User: I have a nanobody designed against subunit IIB of a PTS sugar transporter from Actinomycetota.
Target: MKIIAVCGMGIGTSVLLKMNAEKVLETLGVSAEVQAADISKAKVDGPSADIILTTPELVYQLEKMPGKIVAIDHVFDLVEIREKLSAALS
Starting nanobody: QVQLAESGGGLVQAGGSLRLSCAASGRISSFFAMGWFRQAPGKERDFVAGIIWRYDIIYYADSVKGRFTITRDNYKNTLYLQMDSLKPEDTAVYYCKGVTIDYERGSASEVWGQGTLVTVSS

Folding the sequences together gives this model.
């Protein structure tokens, strides 16, 4: 399973989202590769991803991707990320 | 590695205020992001408020929005959490976290403080 983490505020914020997603996946017992990306790389690699973990301002740029689009309002919030990733995985 | 230490916790009546401090042992601006989290007895650690340092972007959990405020003092290398209109459900150990980014590896590391207890009595 491949997940792309992409945030519109730069690669550092995408890496933060990646770290938090990895923690959530560990607690869920899910094996997945999480890749942090900027929007340009996400558009190139997105067709190969099962899930695109993003923020609300980027959803419209990614909505045509074949995988599931998961929008996170608060990148710091592991509870939100777990709830939304669990829903996408079920 | 920069270390973090929280202070300012205590016992306060409902409706009261407290200000928590998170002092860094080095340059606080070396963190990419910082945040406040809390853990009530028997609960998991919850997000309270956070800041993306470089972009000055601040997030608040919905449960504290309008009541809590993050501020900072770069001179004192300290992050603050001003907590107003406190409720009994705000009772928890409050933790400060700092995040650094390894851009070469595409990974992040975090540093936690030891926590400070806030008790809000009804």
């Amino acid at each position: 399973m491949k997940i792309i983490a992409v945030c519109g505020m730069g690669i550092g914020t995408s890496v933060l989202l990646k770290m938090n997603a990895e923690k959530v996946l560990e607690t869920l017992g899910v094996s997945a590769e999480v890749q942090a990306a900027d929007i340009s790389k996400a558009k190139v690699d997105g067709p190969s991803a099962d899930i695109i973990l993003t923020t609300p301002e980027l959803v419209y740029q990614l909505e045509k991707m074949p995988g599931k689009i998961v929008a996170i309002d608060h990148v710091f919030d592991l509870v939100e990320i777990r709830e939304k990733l669990s829903a996408a995985l079920s | 590695q920069v270390q973090l230490a929280e202070s300012g916790g205590g016992l306060v009546q409902a409706g009261g205020s407290l200000r928590l401090s998170c002092a860094a042992s080095g340059r606080i601006s070396s963190f990419f992001a910082m945040g406040w989290f809390r853990q009530a007895p028997g609960k998991e650690r919850d997000f309270v408020a956070g800041i993306i340092w470089r972009y000055d972007i601040i997030y608040y959990a919905d449960s504290v929005k309008g009541r809590f405020t993050i501020t900072r003092d770069n001179y004192k290398n300290t992050l603050y959490l001003q907590m107003d209109s406190l409720k009994p459900e705000d009772t928890a150990v409050y933790y400060c976290k700092g995040v650094t980014i390894d851009y070469e590896r595409g990974s992040a590391s975090e540093v936690w403080g030891q926590g400070t207890l806030v008790t809000v009595s009804s």
How does it sit?

Advisor: The binder's CDR2 and nearby framework meet the target's M9 and its H74–D77 loop. CDR1 rests on target G12 and T13, while CDR3 runs along the helix from target I11 to K23. Binder E44 and E110 form salt bridges with target R82 and K23, respectively. Numbering is sequential along each chain, rather than following an antibody scheme.

All structures and outcomes here are computed predictions, not measurements. Each variant is compared with the reference, the best design so far.

User: Binder F32 in CDR1 rests on target G12 and T13, and I57 in CDR2 on target M9. Would F32H with I57R strengthen the grip?

Advisor: Yes, the predicted grip strengthens, and this becomes the reference. H32 keeps the packing and adds hydrogen bonds to T13, including its backbone. R57 still lies against M9, joined by binder I52 and Y59. Histidine's polar ring plausibly suits threonine, but neither swap can take sole credit.

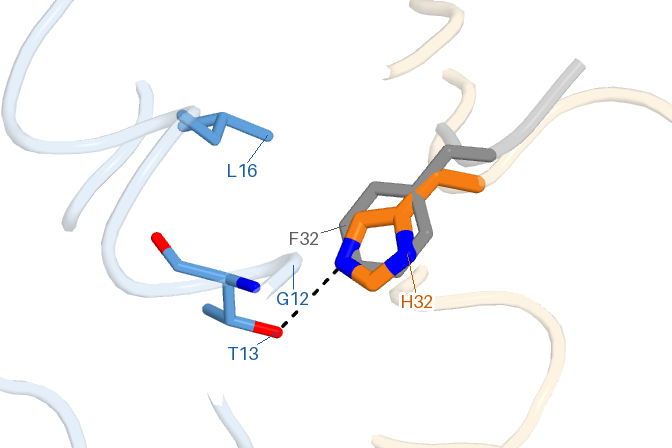
F32H beside target G12, T13 and L16, with the old side chain gray, the new one orange and target residues blue. In every panel, a dashed line is a polar contact in that particular model; the text counts only contacts that most of the models share.

User: Binder I51 in CDR2 grazes target F76, and Y103 in CDR3 covers target I11 and G12. Is I51L with Y103H likely to be harmful?

Advisor: No, it is predicted to be neutral, so the reference stays. L51 remains marginal, and H103 only brushes I11 and G12. Close packing there seems dispensable.

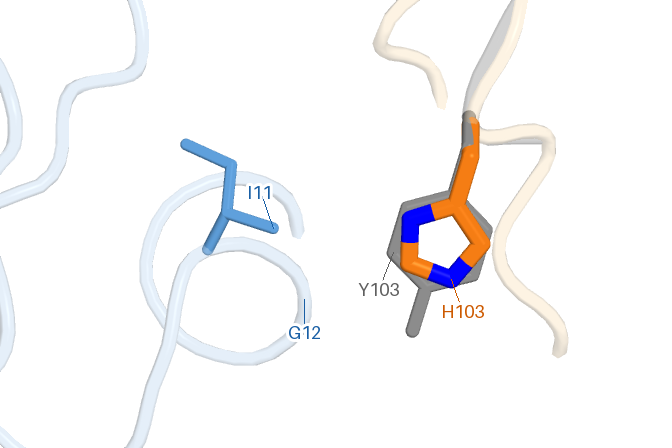
Y103H beside target I11 and G12.

User: Binder A33 in CDR1 sits against target F76, and R57 against target M9. Does A33I with R57Y reduce affinity?

Advisor: Yes, predicted affinity falls sharply, and both swaps are dropped. The model cannot place this binder reliably. Isoleucine may crowd F76 where alanine fits, though R57Y could also be responsible.

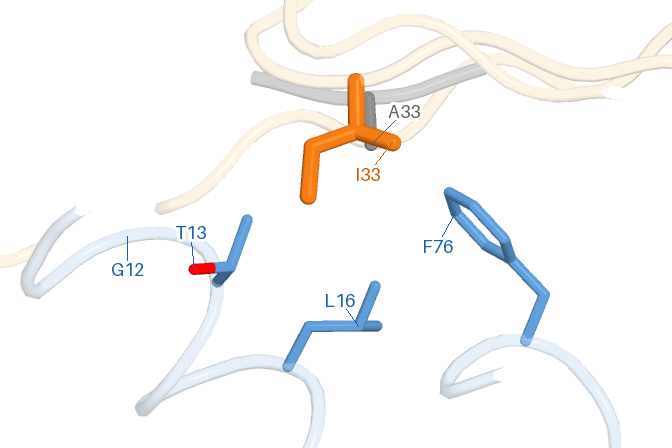
A33I with target G12, T13, L16 and F76.

User: Binder Y55 in CDR2 leans on target M9 and hydrogen-bonds to its backbone, while Y103 covers target I11 and G12. Are Y55T and Y103V together a help, a hindrance or neither?

Advisor: Neither, by prediction, so the reference holds. T55 touches M9 without the hydrogen bond, and V103 keeps only I11. Binder I101 trades target G12 for L16, and Y59 leaves M9. Neither tyrosine appears essential.

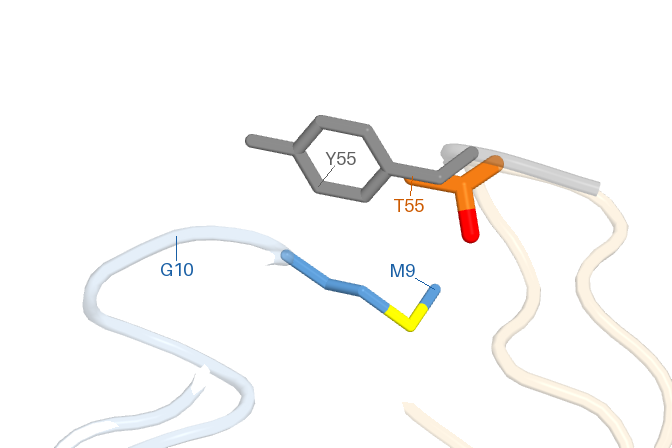
Y55T beside target M9 and G10.

User: Binder F31 in CDR1 has no consistent target contact. Might F31I bind more poorly?

Advisor: No, similar binding is expected, and F31 stays. I31 makes no lasting contact either, which probably explains the indifference.

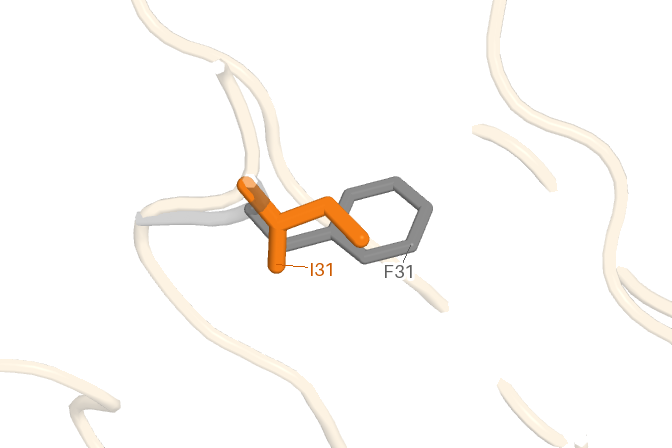
F31I, with no target residue close enough to draw.

User: Binder I101 in CDR3 nestles against target G12 and V15. Would you estimate that I101N improves, impairs or maintains binding?

Advisor: It greatly impairs predicted binding, so I101 stays. N101 still touches V15, and both it and binder H32 hydrogen-bond to the G12 backbone, while binder I52 loses target M9. The new bonds apparently cannot repay the cost of putting a polar amide on a greasy patch.

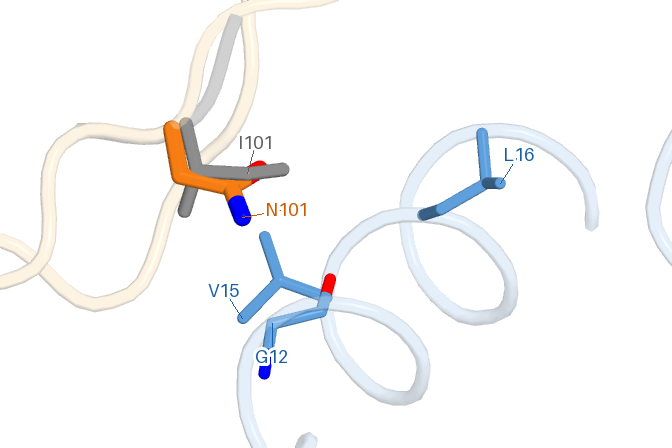
I101N with target G12, V15 and L16.

User: Binder H32 contacts target G12 and T13, hydrogen-bonding to the latter, and G106 in CDR3 makes a backbone hydrogen bond to target K18. Would H32F with G106Q tighten the hold?

Advisor: No, predicted binding stays roughly where it is, as does the reference. F32 keeps the packing without the hydrogen bonds, and Q106 keeps the K18 bond. Binder I52 and Y59 lose target M9, and I101 loses G12. Unless glutamine compensates, a ring at 32 may matter more than its hydrogen bonds.

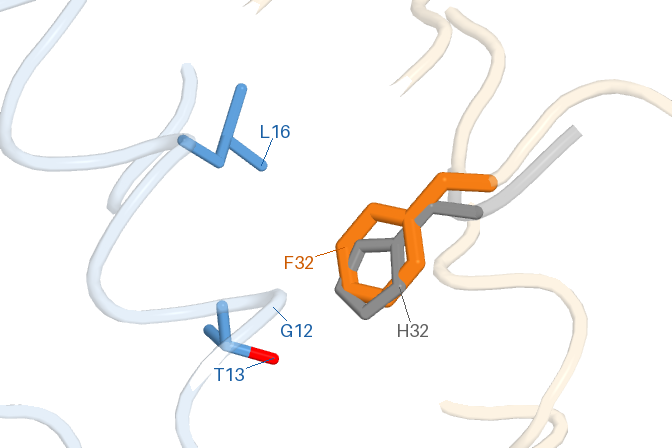
H32F with target G12, T13 and L16.

User: Binder W53 in CDR2 has no regular target contact, and S107 in CDR3 skims target V15. Is W53I with S107T likely to hurt?

Advisor: No, it is predicted to be beneficial, and both swaps enter the reference. I53 has no regular contact either, T107 still skims V15, and binder Y55 loses its hydrogen bond to target M9. The contacts do not explain the gain.

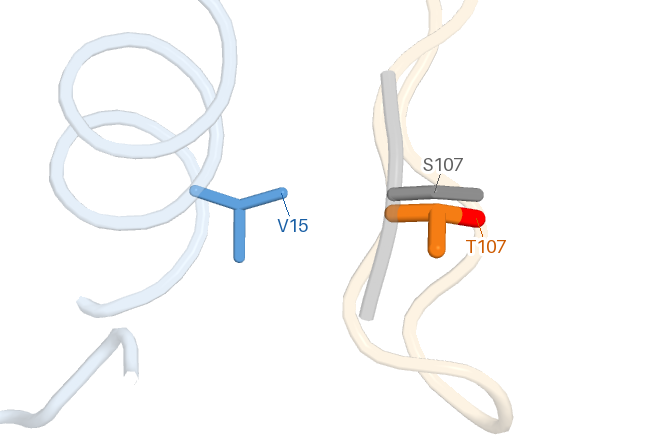
S107T beside target V15.

User: Binder Y55 now simply leans on target M9. Does Y55E lower affinity?

Advisor: No, modelled affinity seems steady, and Y55 stays. E55 still touches M9, and binder F47 picks up target H74. With threonine also tolerated, this position looks permissive.

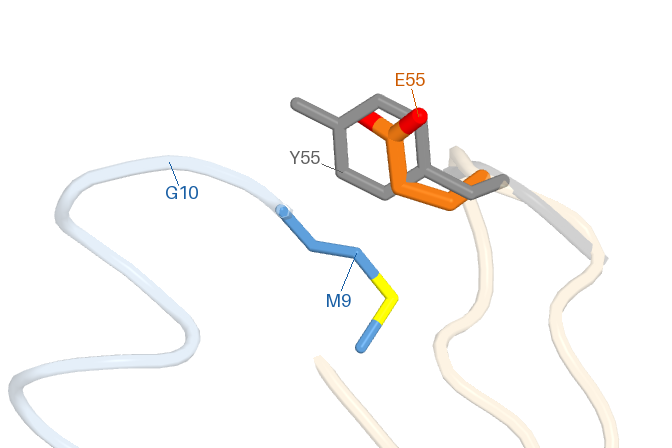
Y55E beside target M9 and G10.

User: Binder I51 grazes target F76, and A108 in CDR3 rests on target M19. What is your verdict on I51L with A108R?

Advisor: A major hindrance in the predictions, so neither is kept. No dependable bound arrangement emerges. Since I51L is tolerated alongside Y103H, suspicion falls on arginine, which brings bulk and positive charge near target M19 and K23.

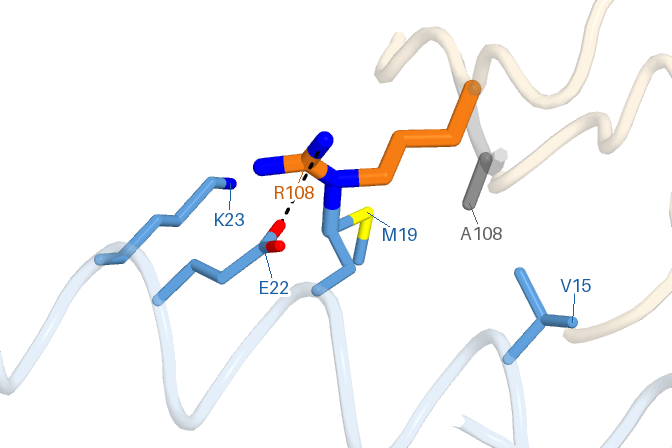
A108R with target V15, M19, E22 and K23.

User: Back at binder I101, against target G12 and V15, might I101W bind more poorly?

Advisor: Yes, far poorer binding is expected, and I101 stays. The binder's placement becomes uncertain. Tryptophan is hydrophobic but probably too large. Taken with asparagine, this suggests that both size and nonpolar character matter.

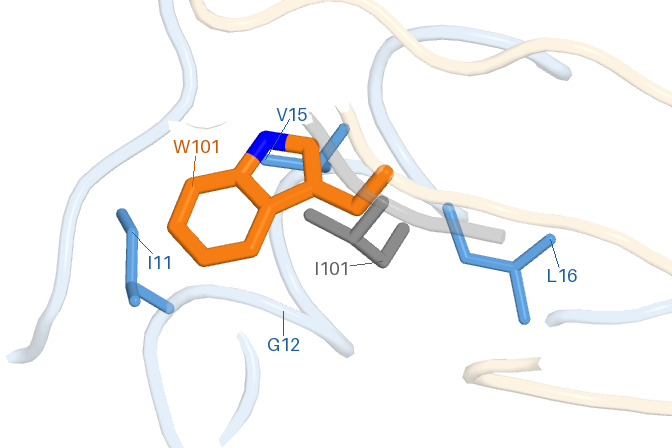
I101W with target I11, G12, V15 and L16.

User: Binder I52 in CDR2 meets target F76, and A108 meets target M19. How would you estimate I52H with A108V?

Advisor: It severely impairs predicted binding, leaving the reference unchanged. No trustworthy complex is modelled. Histidine may be too polar beside F76, or valine too bulky beside M19. Both variants that enlarge A108 fare badly, but each carries a second swap.

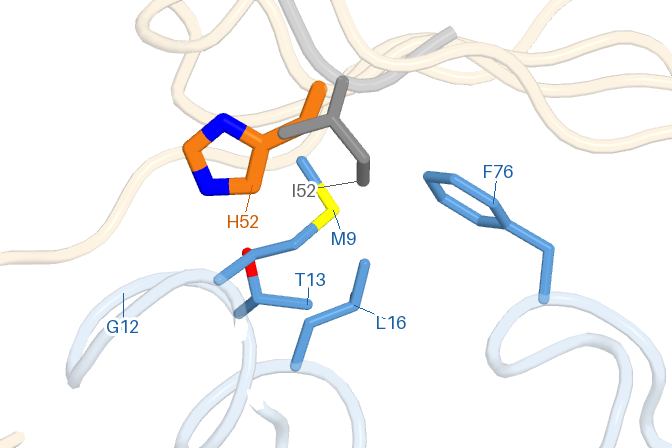
I52H with target M9, G12, T13, L16 and F76.

User: Binder G106 holds target K18 through a backbone hydrogen bond. Would G106L strengthen the grip?

Advisor: Yes, predicted binding strengthens, making this the reference. L106 keeps that bond and adds packing against target I11 and V15, while binder F47 gains target H74. Leucine probably covers a hydrophobic patch that neither glycine nor glutamine engages.

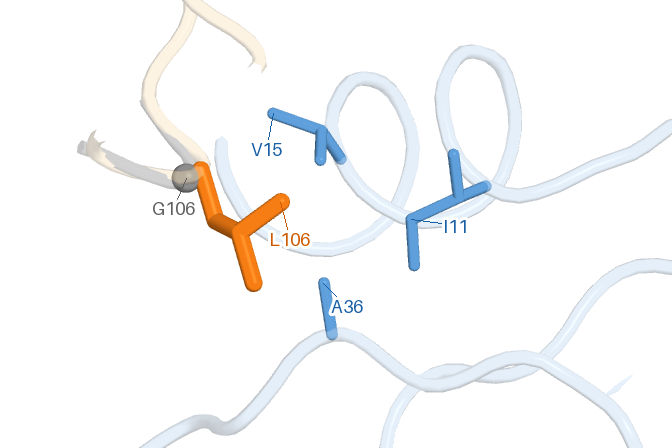
G106L with target I11, V15 and A36.

User: Binder H32 still sits on target G12 and T13, hydrogen-bonded to T13. Is H32D likely to be harmful?

Advisor: Yes, it is predicted to harm binding, so H32 stays. D32 holds no consistent contact, although binder Y55 regains its hydrogen bond to target M9. Short, charged aspartate seems unable to cover the surface that histidine and phenylalanine reach.

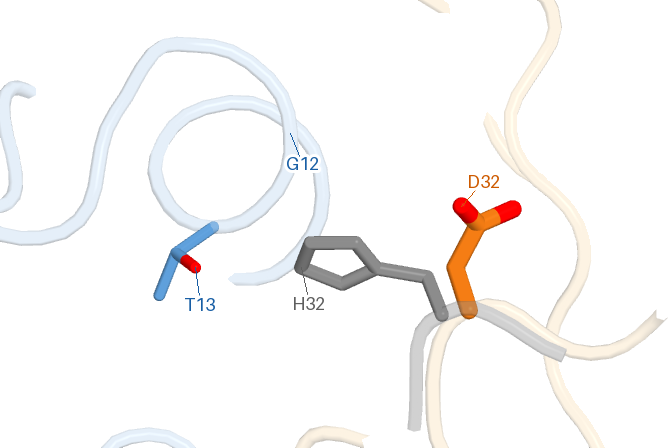
H32D beside target G12 and T13.

User: With H32 on those same residues and binder Y59 in CDR2 across target H74, V75 and F76, does H32T with Y59Q reduce affinity?

Advisor: Yes, computed affinity decreases, and both are dropped. T32 only brushes G12. Q59 keeps H74 and F76 and hydrogen-bonds to the backbones of target D73 and V75. Binder I52 gains target T13, while framework F37 loses F76. Losing either ring could explain the decline.

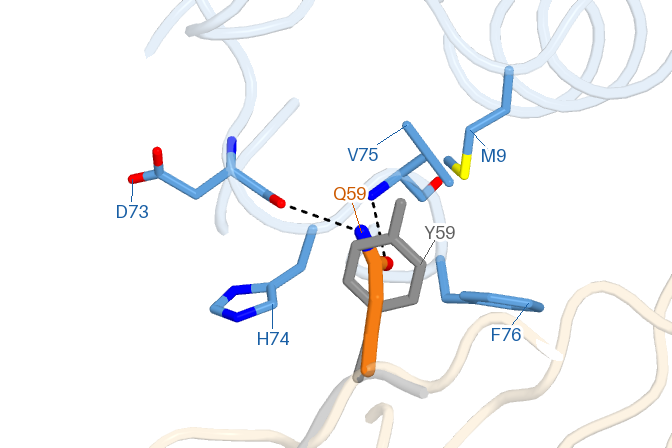
Y59Q with target M9, D73, H74, V75 and F76.

User: Binder G50 in CDR2 hardly reaches target F76, while L106 covers target I11 and V15 and bonds to K18. Do G50N and L106G together help, hinder or do neither?

Advisor: They hinder predicted binding, so the reference stands. G106 retains only the K18 bond. N50 and binder K97 now meet F76, but binder I52 and Y59 lose it, and Y59 also leaves target V75. Binder E44 gains target V79, and binder D46 approaches the like charge of target D77. Removing the helpful leucine probably contributes, and asparagine may displace its neighbours.

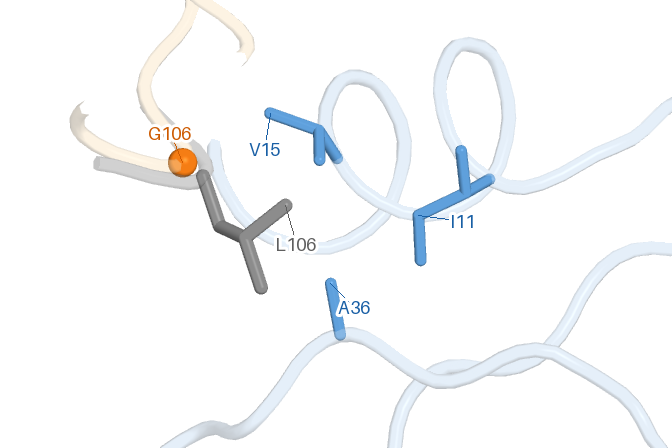
L106G with target I11, V15 and A36.

User: Binder E110 in CDR3 touches target M19 and forms a salt bridge with K23. Might E110I bind more poorly?

Advisor: Yes, weaker binding is expected, and E110 stays. I110 keeps M19 but loses the salt bridge. That charge pairing probably matters, especially with the binder's positive K97 also near K23.

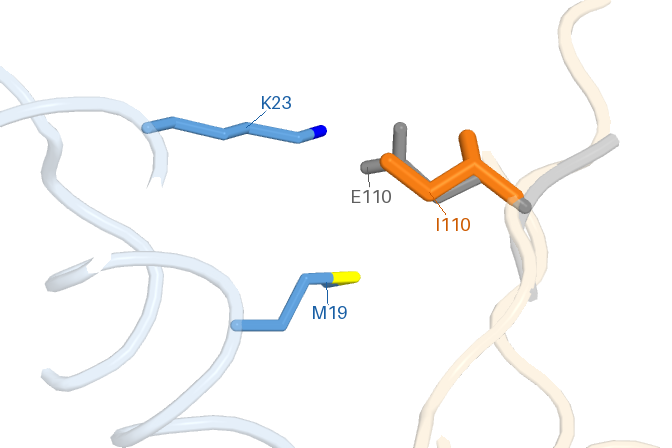
E110I beside target M19 and K23.

User: Which design is best overall?

Advisor: The one carrying F32H, W53I, I57R, G106L and S107T, which is predicted to bind far better than the start, with a confidently modelled interface.
Final nanobody: QVQLAESGGGLVQAGGSLRLSCAASGRISSFHAMGWFRQAPGKERDFVAGIIIRYDRIYYADSVKGRFTITRDNYKNTLYLQMDSLKPEDTAVYYCKGVTIDYERLTASEVWGQGTLVTVSS

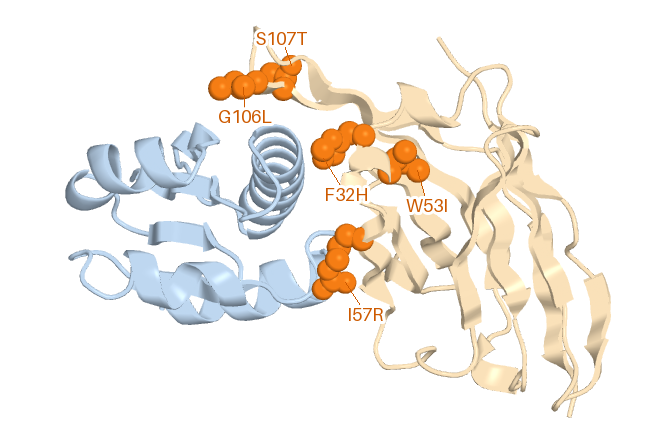
The whole final complex, with the target pale blue, the binder pale orange and side chains that differ from the start as orange spheres.

User: What does this target want from a binder?

Advisor: Along the target's helix, the predictions favor a medium-sized aliphatic side chain at binder 101 against G12 and V15, leucine at 106 over I11 and V15, and glutamate at 110 facing K23. They also favor a ring at binder 32 over target G12 and T13, with histidine offering hydrogen bonds too.

Around target F76, they favor keeping the binder's small A33 and G50, hydrophobic I52 and aromatic Y59, and beside target M19 its small A108, though this evidence comes from paired swaps. Binder F47 and E44 contact target F76 and R82, respectively, but are untested. Binder positions 31, 55 and 103 appear more forgiving.

The predictions argue against asparagine or tryptophan at binder 101, aspartate at 32, losing the negative charge at 110 and, less certainly, bulk at 33 or 108. They give no reason to trade well-fitted hydrophobic packing for extra hydrogen bonds.